Designing a minibinder for a Thermonema STAS/SEC14 domain-containing protein

A phenylalanine on a target helix sat at the heart of the binding site, with valines beside it and polar and acidic residues around the rim. The target was a STAS/SEC14 domain-containing protein from Thermonema, and the binder was a helical protein of 77 residues. Every structure and outcome here came from computation, not from an experiment.

Target sequence: MEKLAENRFMEMWYDYPNETIHFLYKPGVTAEMTDEDFKENLNLYADWAERLQAKRLFVDNRHMQFTISPELQKWVATDIYTRINTIEEIAILLSSDVFAEVATEQALEEIIQVKHLIRVHYFDNKEEAFAWLQGSNSTSAP

Starting binder: LPFAYYQLAKDPEYRRALGPDFAEYLPEGRGEPLRALRRVMDEAVERGEPAEEFAARARRELRELRRRVAERRAAAQ

The predicted pose of the binder on its target:
């Protein structure tokens, strides 16, 4: 995979064969994120998703401890996902922080209201998430 | 209530009442446990439920849900 971006809180990588962005939250630091940090991260994601015409997103939320506010959830749907037209599937590795997970689920519900065809699934292990994304990536019709 | 989780998340008493062992009750797999937890949070705000009562009810609800999931998996085999 090729690294697209990195800052204090996250790494972003691209899997070219599968047209999948990997967004990985870093351990031990995400509780310190601000709303501005979250917006910066999402703008970087949107910029790369547009540039690469990415089809899939994998999010490693296992270390996510930032609780997305209701206002930010709406901002993601209206300001980020209105820019992105190519994402078809989103796979989320669940965080152990229950407030972060509830917030993430609510944010994705807002996104689906804007982008009805995006499929979202949650996983507790990486292998299942990748198997699901690869199964969805099958584009060959016999 | 889209704001209930955020009201509780900002209050240190609610985070502390869940405690370090709450992870034992967290969902394995998919979205059903998250929806149940979201409902418990909505109810806690609507009722003005104290942090200790919220945490006890959340543990009870998730334990019961985990038991039902286990029973469904066993019956499907």
């Amino acid at each position: 995979m090729e690294k697209l971006a990195e800052n204090r809180f996250m790494e972003m990588w691209y899997d070219y064969p599968n047209e999948t962005i990997h967004f990985l939250y870093k351990p031990g630091v995400t509780a310190e994120m601000t709303d501005e940090d979250f917006k910066e991260n999402l703008n970087l994601y949107a910029d790369w998703a547009e540039r690469l015409q990415a089809k899939r997103l994998f999010v490693d939320n296992r270390h996510m401890q930032f609780t997305i506010s209701p206002e930010l959830q709406k901002w993601v749907a209206t300001d980020i996902y209105t820019r992105i037209n190519t994402i078809e599937e989103i796979a989320i590795l669940l965080s152990s922080d229950v407030f972060a997970e509830v917030a993430t689920e609510q944010a994705l519900e807002e996104i689906i209201q804007v982008k009805h065809l995006i499929r979202v699934h949650y996983f507790d292990n990486k292998e299942e998430a990748f198997a699901w994304l690869q199964g969805s990536n099958s584009t060959s019709a016999p | 209530l889209p704001f209930a989780y955020y009201q509780l998340a900002k209050d240190p008493e609610y985070r502390r009442a869940l405690g370090p062992d709450f992870a034992e009750y967290l969902p394995e797999g998919r979205g059903e446990p998250l929806r149940a937890l979201r409902r418990v949070m909505d109810e806690a705000v609507e009722r003005g439920e104290p942090a200790e009562e919220f945490a006890a009810r959340a543990r009870r609800e998730l334990r019961e849900l985990r038991r039902r999931v286990a029973e469904r998996r066993a019956a499907a085999q």

Each step mutated the best binder so far, called the reference. Mutated residues always belong to the binder, and the partners they touched belong to the target.

Step 1 was Tyr6→Lys/Leu26→Lys/Leu37→Val. Tyr6, in helix 1, lay against the target's Thr67, Ser69 and Pro70, loop residue Leu26 grazed Val98, and Leu37, in helix 3, covered Val98 and Val102. The variant was predicted to bind far worse. No reliable pose emerged, perhaps because nonpolar packing had been stripped from separate patches.

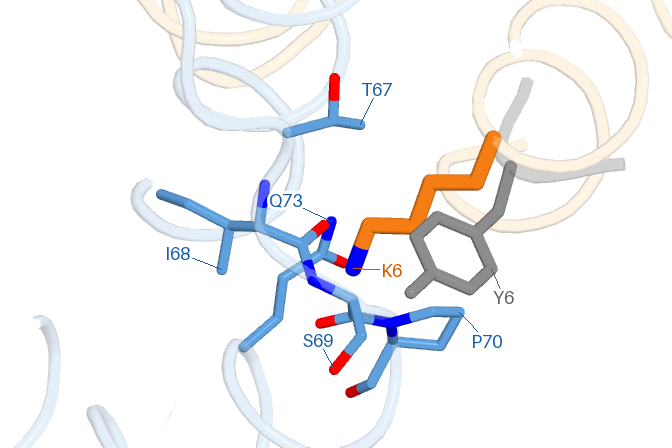
Tyr6→Lys overlaid on the reference pose near target Thr67, Ser69 and Pro70, with the old side chain gray, the new one orange and target residues blue. Here and below, any dashes link polar atoms that lie close in one sampled model; the text counts only contacts that most of the models share.

Step 2 made two loop mutations, Pro2→Ala/Arg30→Lys. The backbone of Pro2 hydrogen-bonded to the target's Gln106, while Arg30 brushed Leu94, Tyr122 and Asp124. The pair was predicted to destabilize the complex severely. The binder could not be placed with confidence, which these modest contacts did not explain.

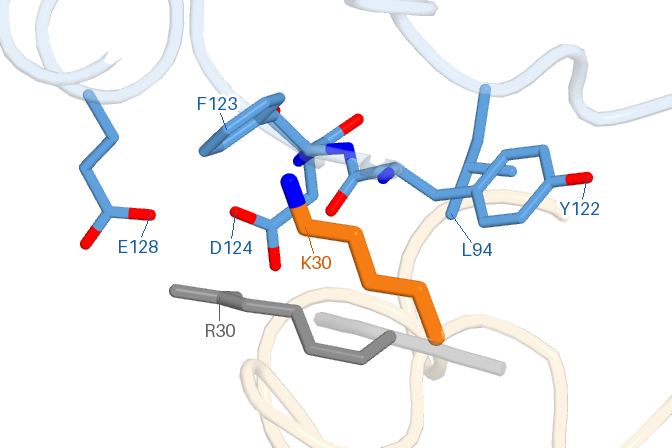
Arg30→Lys overlaid on the reference pose near target Leu94, Tyr122 and Asp124.

Step 3 tried Ala9→Leu/Arg38→Gln. Ala9, in helix 1, touched the target's central Phe99. Arg38, in helix 3, rested on Val102, hydrogen-bonded to Gln106 and formed a salt bridge with Glu109. The mutations were expected to hurt greatly, and the pose became uncertain. Leucine may have crowded Phe99, and neutral glutamine could not supply a salt bridge.

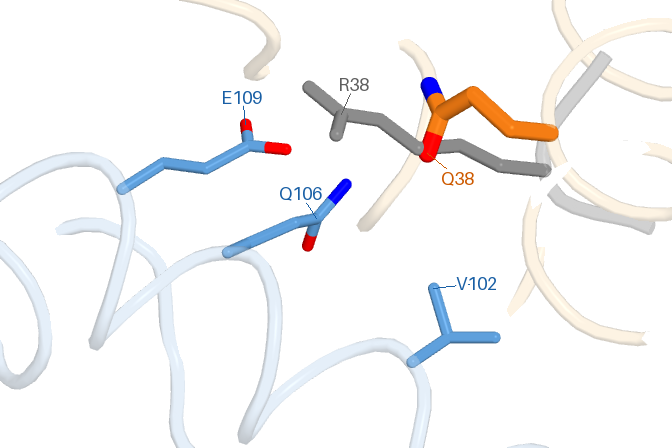
Arg38→Gln with target Val102, Gln106 and Glu109.

Step 4 combined Glu28→Pro/Ala36→Val/Leu37→Ile. Loop residue Glu28 skimmed the target's Asp124, Ala36 in helix 3 had no lasting partner, and Leu37 lay on Val98 and Val102. This design was predicted to bind better and became the reference. Ile37 kept only Val98, and the other two gained nothing, so added contacts were not the explanation. Proline may have stiffened the loop while removing a negative charge near Asp124.

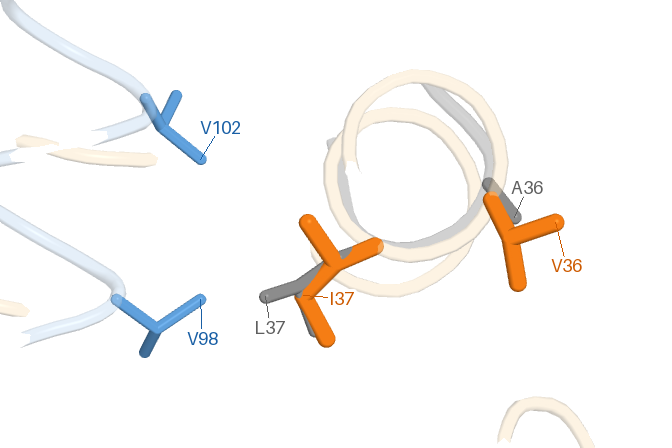
Leu37→Ile and Ala36→Val with target Val98 and Val102.

Step 5 was Arg15→Ala/Ala23→Pro/Leu34→Tyr. Arg15, in helix 2, paired with the target's Asp97 and leaned on Phe99, loop residue Ala23 touched Ser96, and Leu34, in helix 3, met Glu101 and Glu105. The set was predicted to weaken binding sharply and left no dependable pose. A lost salt bridge, a constrained backbone or a bulky ring could each have contributed.

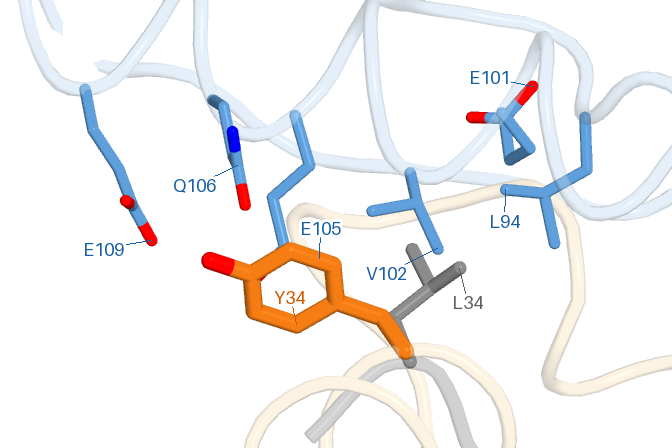
Leu34→Tyr overlaid on the reference pose near target Glu101, Val102 and Glu105.

Step 6 introduced Tyr5→Phe/Ala9→Leu. Tyr5, in helix 1, nestled among the target's Thr67, Pro70, Val102, Ala103 and Gln106, hydrogen-bonding to Gln73 and the Ile68 backbone. Ala9 faced Phe99. The variant was predicted to bind much worse, with no trustworthy placement. Both the missing hydroxyl and extra bulk at position 9 were plausible causes.

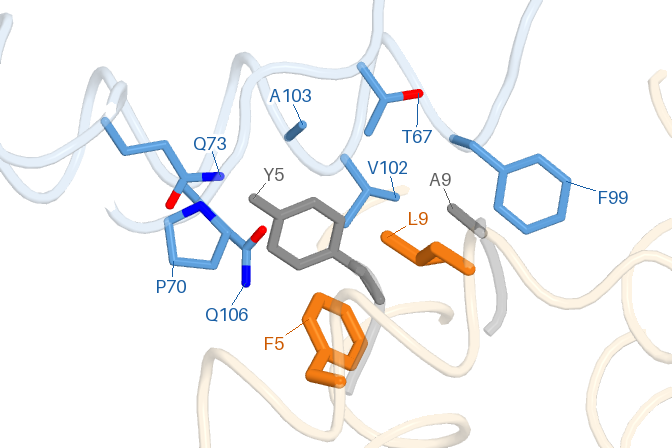
Tyr5→Phe/Ala9→Leu with target Pro70, Gln73 and Phe99.

Step 7, Tyr5→Thr/Leu8→Ile, changed the same tyrosine and a helix 1 leucine that touched the target's Phe99. It was predicted to destabilize the complex greatly. Ile8 still met Phe99, but Thr5 only touched Val102 and hydrogen-bonded to Gln106. Threonine was probably too short to reach across to Pro70 and Gln73.

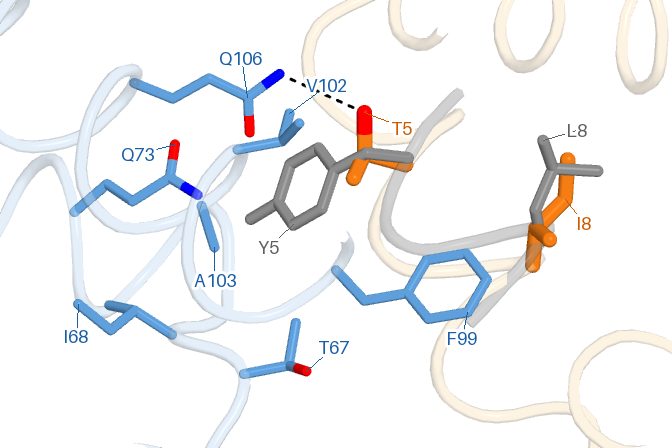
Tyr5→Thr/Leu8→Ile with target Gln73, Phe99, Val102 and Gln106.

Step 8, Tyr5→Phe/Tyr6→Met, replaced both tyrosines lying against the target's Thr67 and Pro70. It was expected to hurt badly. Phe5 retained most of the packing but neither hydrogen bond, and Met6 held only Thr67. This suggested that nonpolar bulk alone did not satisfy this partly polar patch.

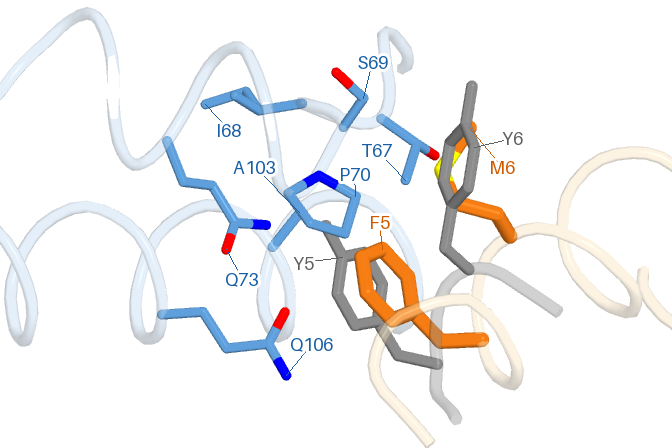
Tyr5→Phe/Tyr6→Met with target Thr67, Ile68, Pro70 and Gln73.

Step 9 was Ala9→Ser/Met41→Ala. Ala9 touched the target's Phe99, and Met41, in helix 3, covered Val98, Phe99 and Val102. The pair was predicted to stabilize the complex and was carried forward in the new reference. Ser9 stayed on Phe99, Ala41 made no lasting contact, and the binder shifted. Its Leu26 reached target Glu101, its Pro28 met Phe123, and its Gly29 formed a backbone-to-backbone hydrogen bond with Tyr122, while its Tyr5 let go of Thr67, Ile68 and Pro70. Removing the long methionine may have allowed this resettling, though neither mutation was tested alone.

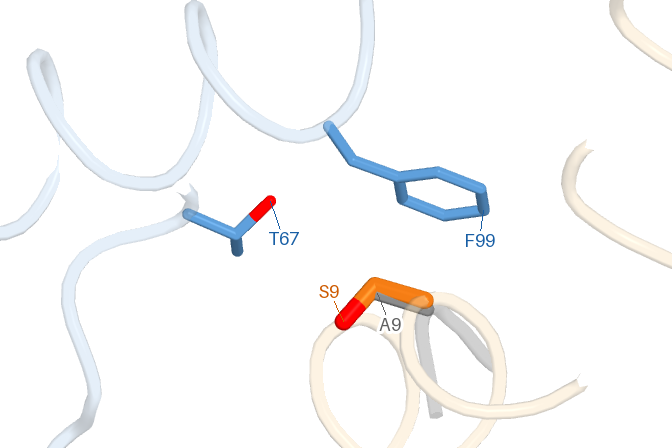
Ala9→Ser with target Thr67 and Phe99.

Step 10 tried Leu8→Phe/Arg15→Lys/Glu32→Ser. Leu8 and Arg15 both touched the target's Phe99, Arg15 also bonded to Thr67 and Asp97, and Glu32, in helix 3, grazed Glu105. The variant was predicted to bind worse. Phe8 kept Phe99 and Ser32 hydrogen-bonded to Glu105. Lys15 retained the salt bridge but lost Thr67, and the binder's loop lost packing at positions 26 and 28. Arginine's branched head may serve neighboring polar partners better than lysine's single amine.

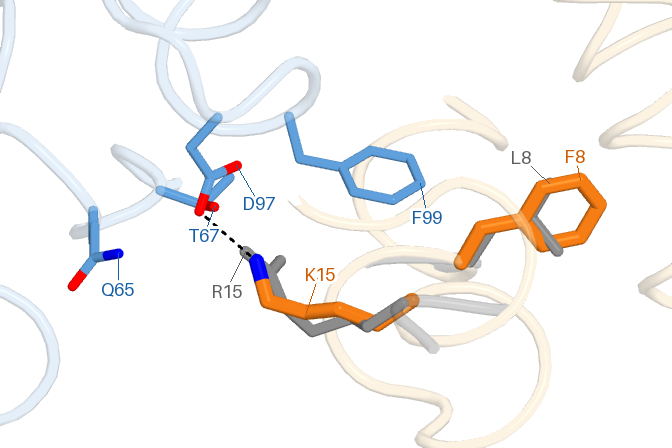
Arg15→Lys and Leu8→Phe with target Thr67, Asp97 and Phe99.

Step 11 made the loop mutations Ala23→Val/Leu26→His. Ala23 lightly touched the target's Ser96, and Leu26 lay against Glu101. The changes were predicted to weaken binding. Val23 settled on Ser96, while His26 traded Glu101 for Leu94, perhaps because a polar ring was less suited to lying along the glutamate's carbon chain.

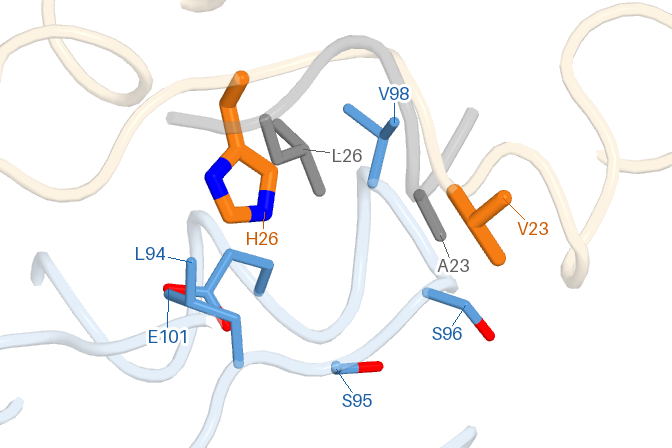
Leu26→His and Ala23→Val with target Leu94, Ser96 and Glu101.

Step 12 combined Phe3→Ile/Pro20→Tyr/Leu34→Val. In the loops, Phe3 touched the target's Pro70 and Pro20 skimmed Ser96. Leu34 now spanned Val102, Glu105, Gln106 and Glu109, with a backbone hydrogen bond to Glu105. The set was expected to hurt severely. Ile3 kept Pro70 and Tyr20 engaged Gln65, Ser96 and Asp97, but Val34 reached only Val102 and Glu105, and the binder's loop released target residues 122 to 124. The losses apparently outweighed the gains.

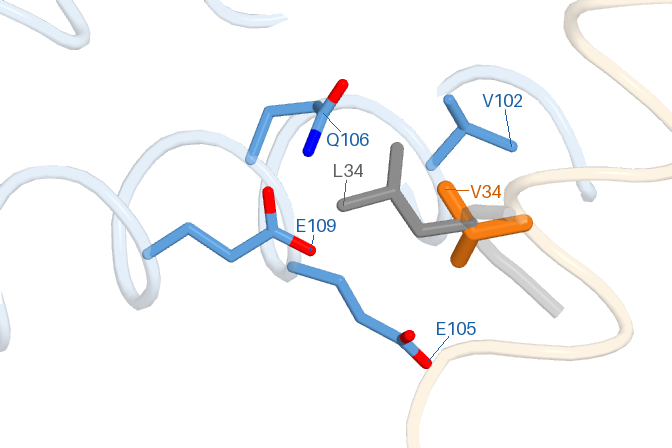
Leu34→Val with target Val102, Glu105, Gln106 and Glu109.

Step 13 was Tyr6→Phe/Leu34→Phe. Tyr6 still lay on the target's Thr67, Ser69 and Pro70, and Leu34 along the helix around Glu105. The variant was predicted to bind far worse. Both rings kept the old packing partners, but the backbone bond to Glu105 disappeared, as did contacts from binder Leu26, Pro28 and Pro33. A ring at position 34 may have nudged the adjoining loop away.

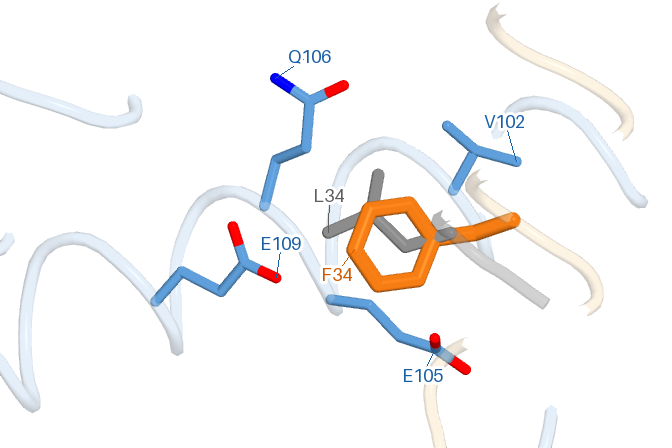
Leu34→Phe with target Val102, Glu105, Gln106 and Glu109.

Step 14 introduced Pro28→Leu/Arg38→Leu. Pro28 rested on the target's Phe123 and Asp124, and Arg38 hydrogen-bonded to Gln106. The pair was predicted to destabilize the complex strongly. Leu28 found no steady partner, Leu38 touched Val102 instead of Gln106, and binder Gly29 lost its bond to Tyr122. Proline had probably held the loop in a shape that suited the target's strand.

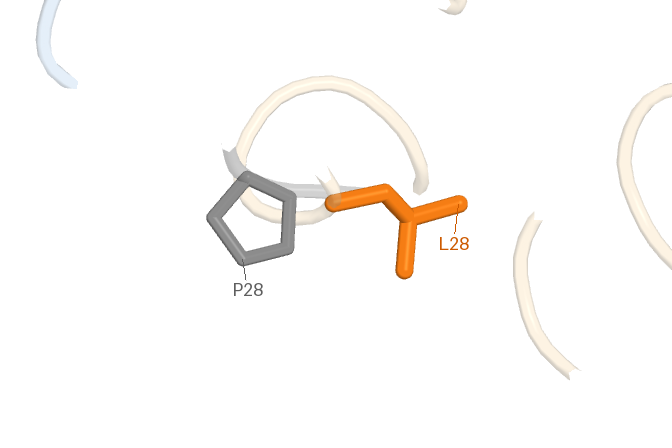
Pro28→Leu with the old binder overlaid on the new pose and no target residue near enough to draw.

Step 15, Leu26→Lys/Pro28→Ile, altered the loop residues touching the target's Glu101, Phe123 and Asp124. It was predicted to weaken binding. Lys26 moved to Leu94 and Asp124, Ile28 made no lasting contact, and the bond from binder Gly29 again vanished despite gains elsewhere. This too suggested that proline's shape mattered more than its nonpolar surface.

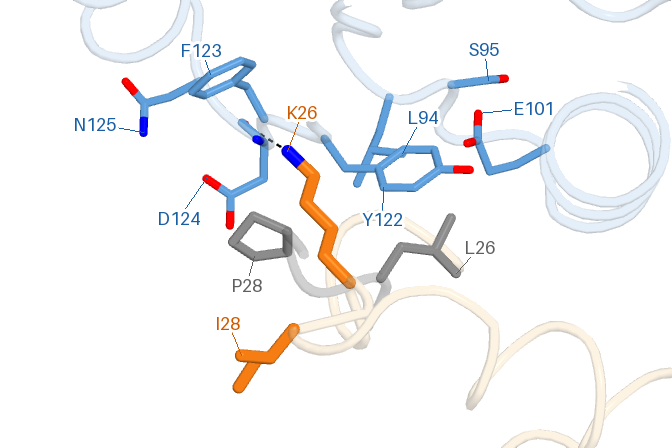
Leu26→Lys/Pro28→Ile with target Leu94, Glu101, Tyr122, Phe123 and Asp124.

Step 16 tried Ser9→Phe/Arg30→Met/Arg38→Tyr. Ser9 touched the target's Phe99, Arg30 brushed Val120, His121 and Tyr122, and Arg38 bonded to Gln106. The design was predicted to bind much worse and had no convincing pose. Crowding at Phe99 was a possible cause, as was removing positive charge near an acidic surface.

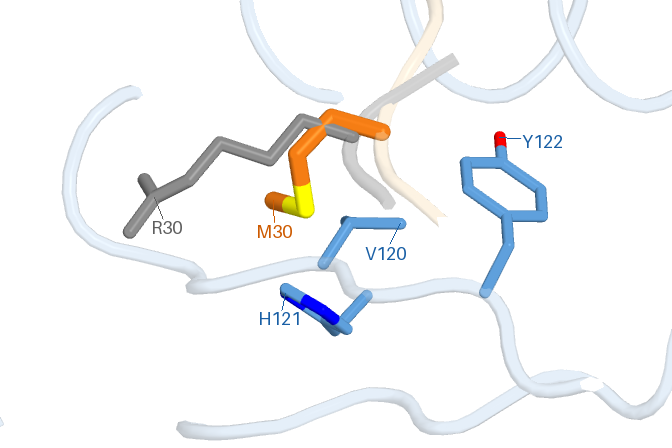
Arg30→Met overlaid on the reference pose near target Val120, His121 and Tyr122.

Step 17 was Phe22→Trp/Arg30→Leu/Leu34→Ala. Loop residue Phe22 sat on the target's Val98, Arg30 skimmed the strand at Tyr122, and Leu34 stretched from Val102 to Glu109. The mutations were expected to hurt greatly. Trp22 spread onto Ser96, Asp97 and Glu101, and Leu30 met Tyr122, but Ala34 lost Gln106, Glu109 and the backbone bond. The new loop contacts apparently could not make up for this.

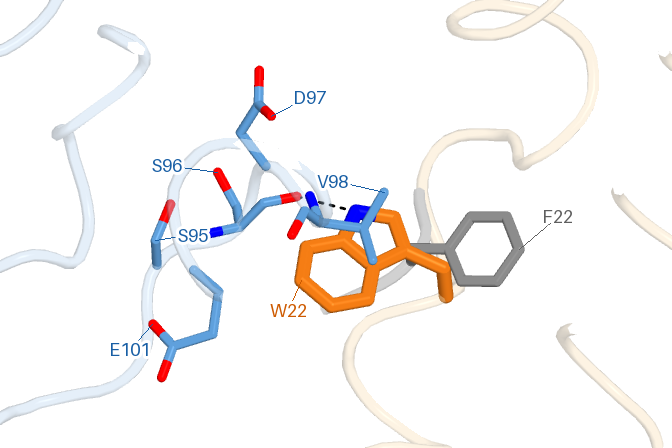
Phe22→Trp with target Ser96, Asp97, Val98 and Glu101.

The best design was the reference from step 9, carrying Ala9→Ser/Glu28→Pro/Ala36→Val/Leu37→Ile/Met41→Ala. It was predicted to bind far better than the start, with a confidently modelled interface.

Final binder: LPFAYYQLSKDPEYRRALGPDFAEYLPPGRGEPLRVIRRVADEAVERGEPAEEFAARARRELRELRRRVAERRAAAQ

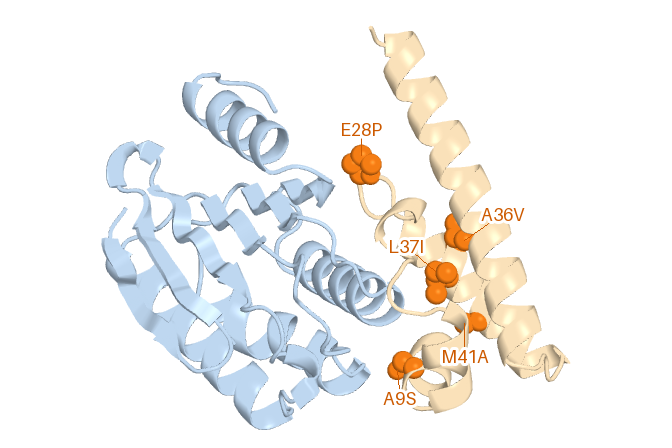
The final complex, with the target pale blue, the binder pale orange and side chains that differ from the start as orange spheres.

Because mutations always came in groups, the preferences at single positions remained inferences. The predictions favored surrounding the target's Val98, Phe99 and Val102 with nonpolar binder residues (Leu8, Leu18, Phe22, Ile37 and Phe54), alongside small side chains at positions 9 and 41. At the polar rim, they favored binder Tyr5 bonding to Gln73, Tyr6 against Pro70, and arginines at 15, 35 and 38 facing Asp97, Glu109 and Gln106, respectively. They also favored the binder's Leu34 along the target helix, and a loop bearing Leu26 and Pro28 that brought its Gly29 to the target's Tyr122. Designs were predicted to fare worse when they put bulk at position 9, replaced either helix 1 tyrosine, resized Leu34, exchanged Leu26 or Pro28, or gave up arginine at 15, 30 or 38, even when new contacts appeared elsewhere.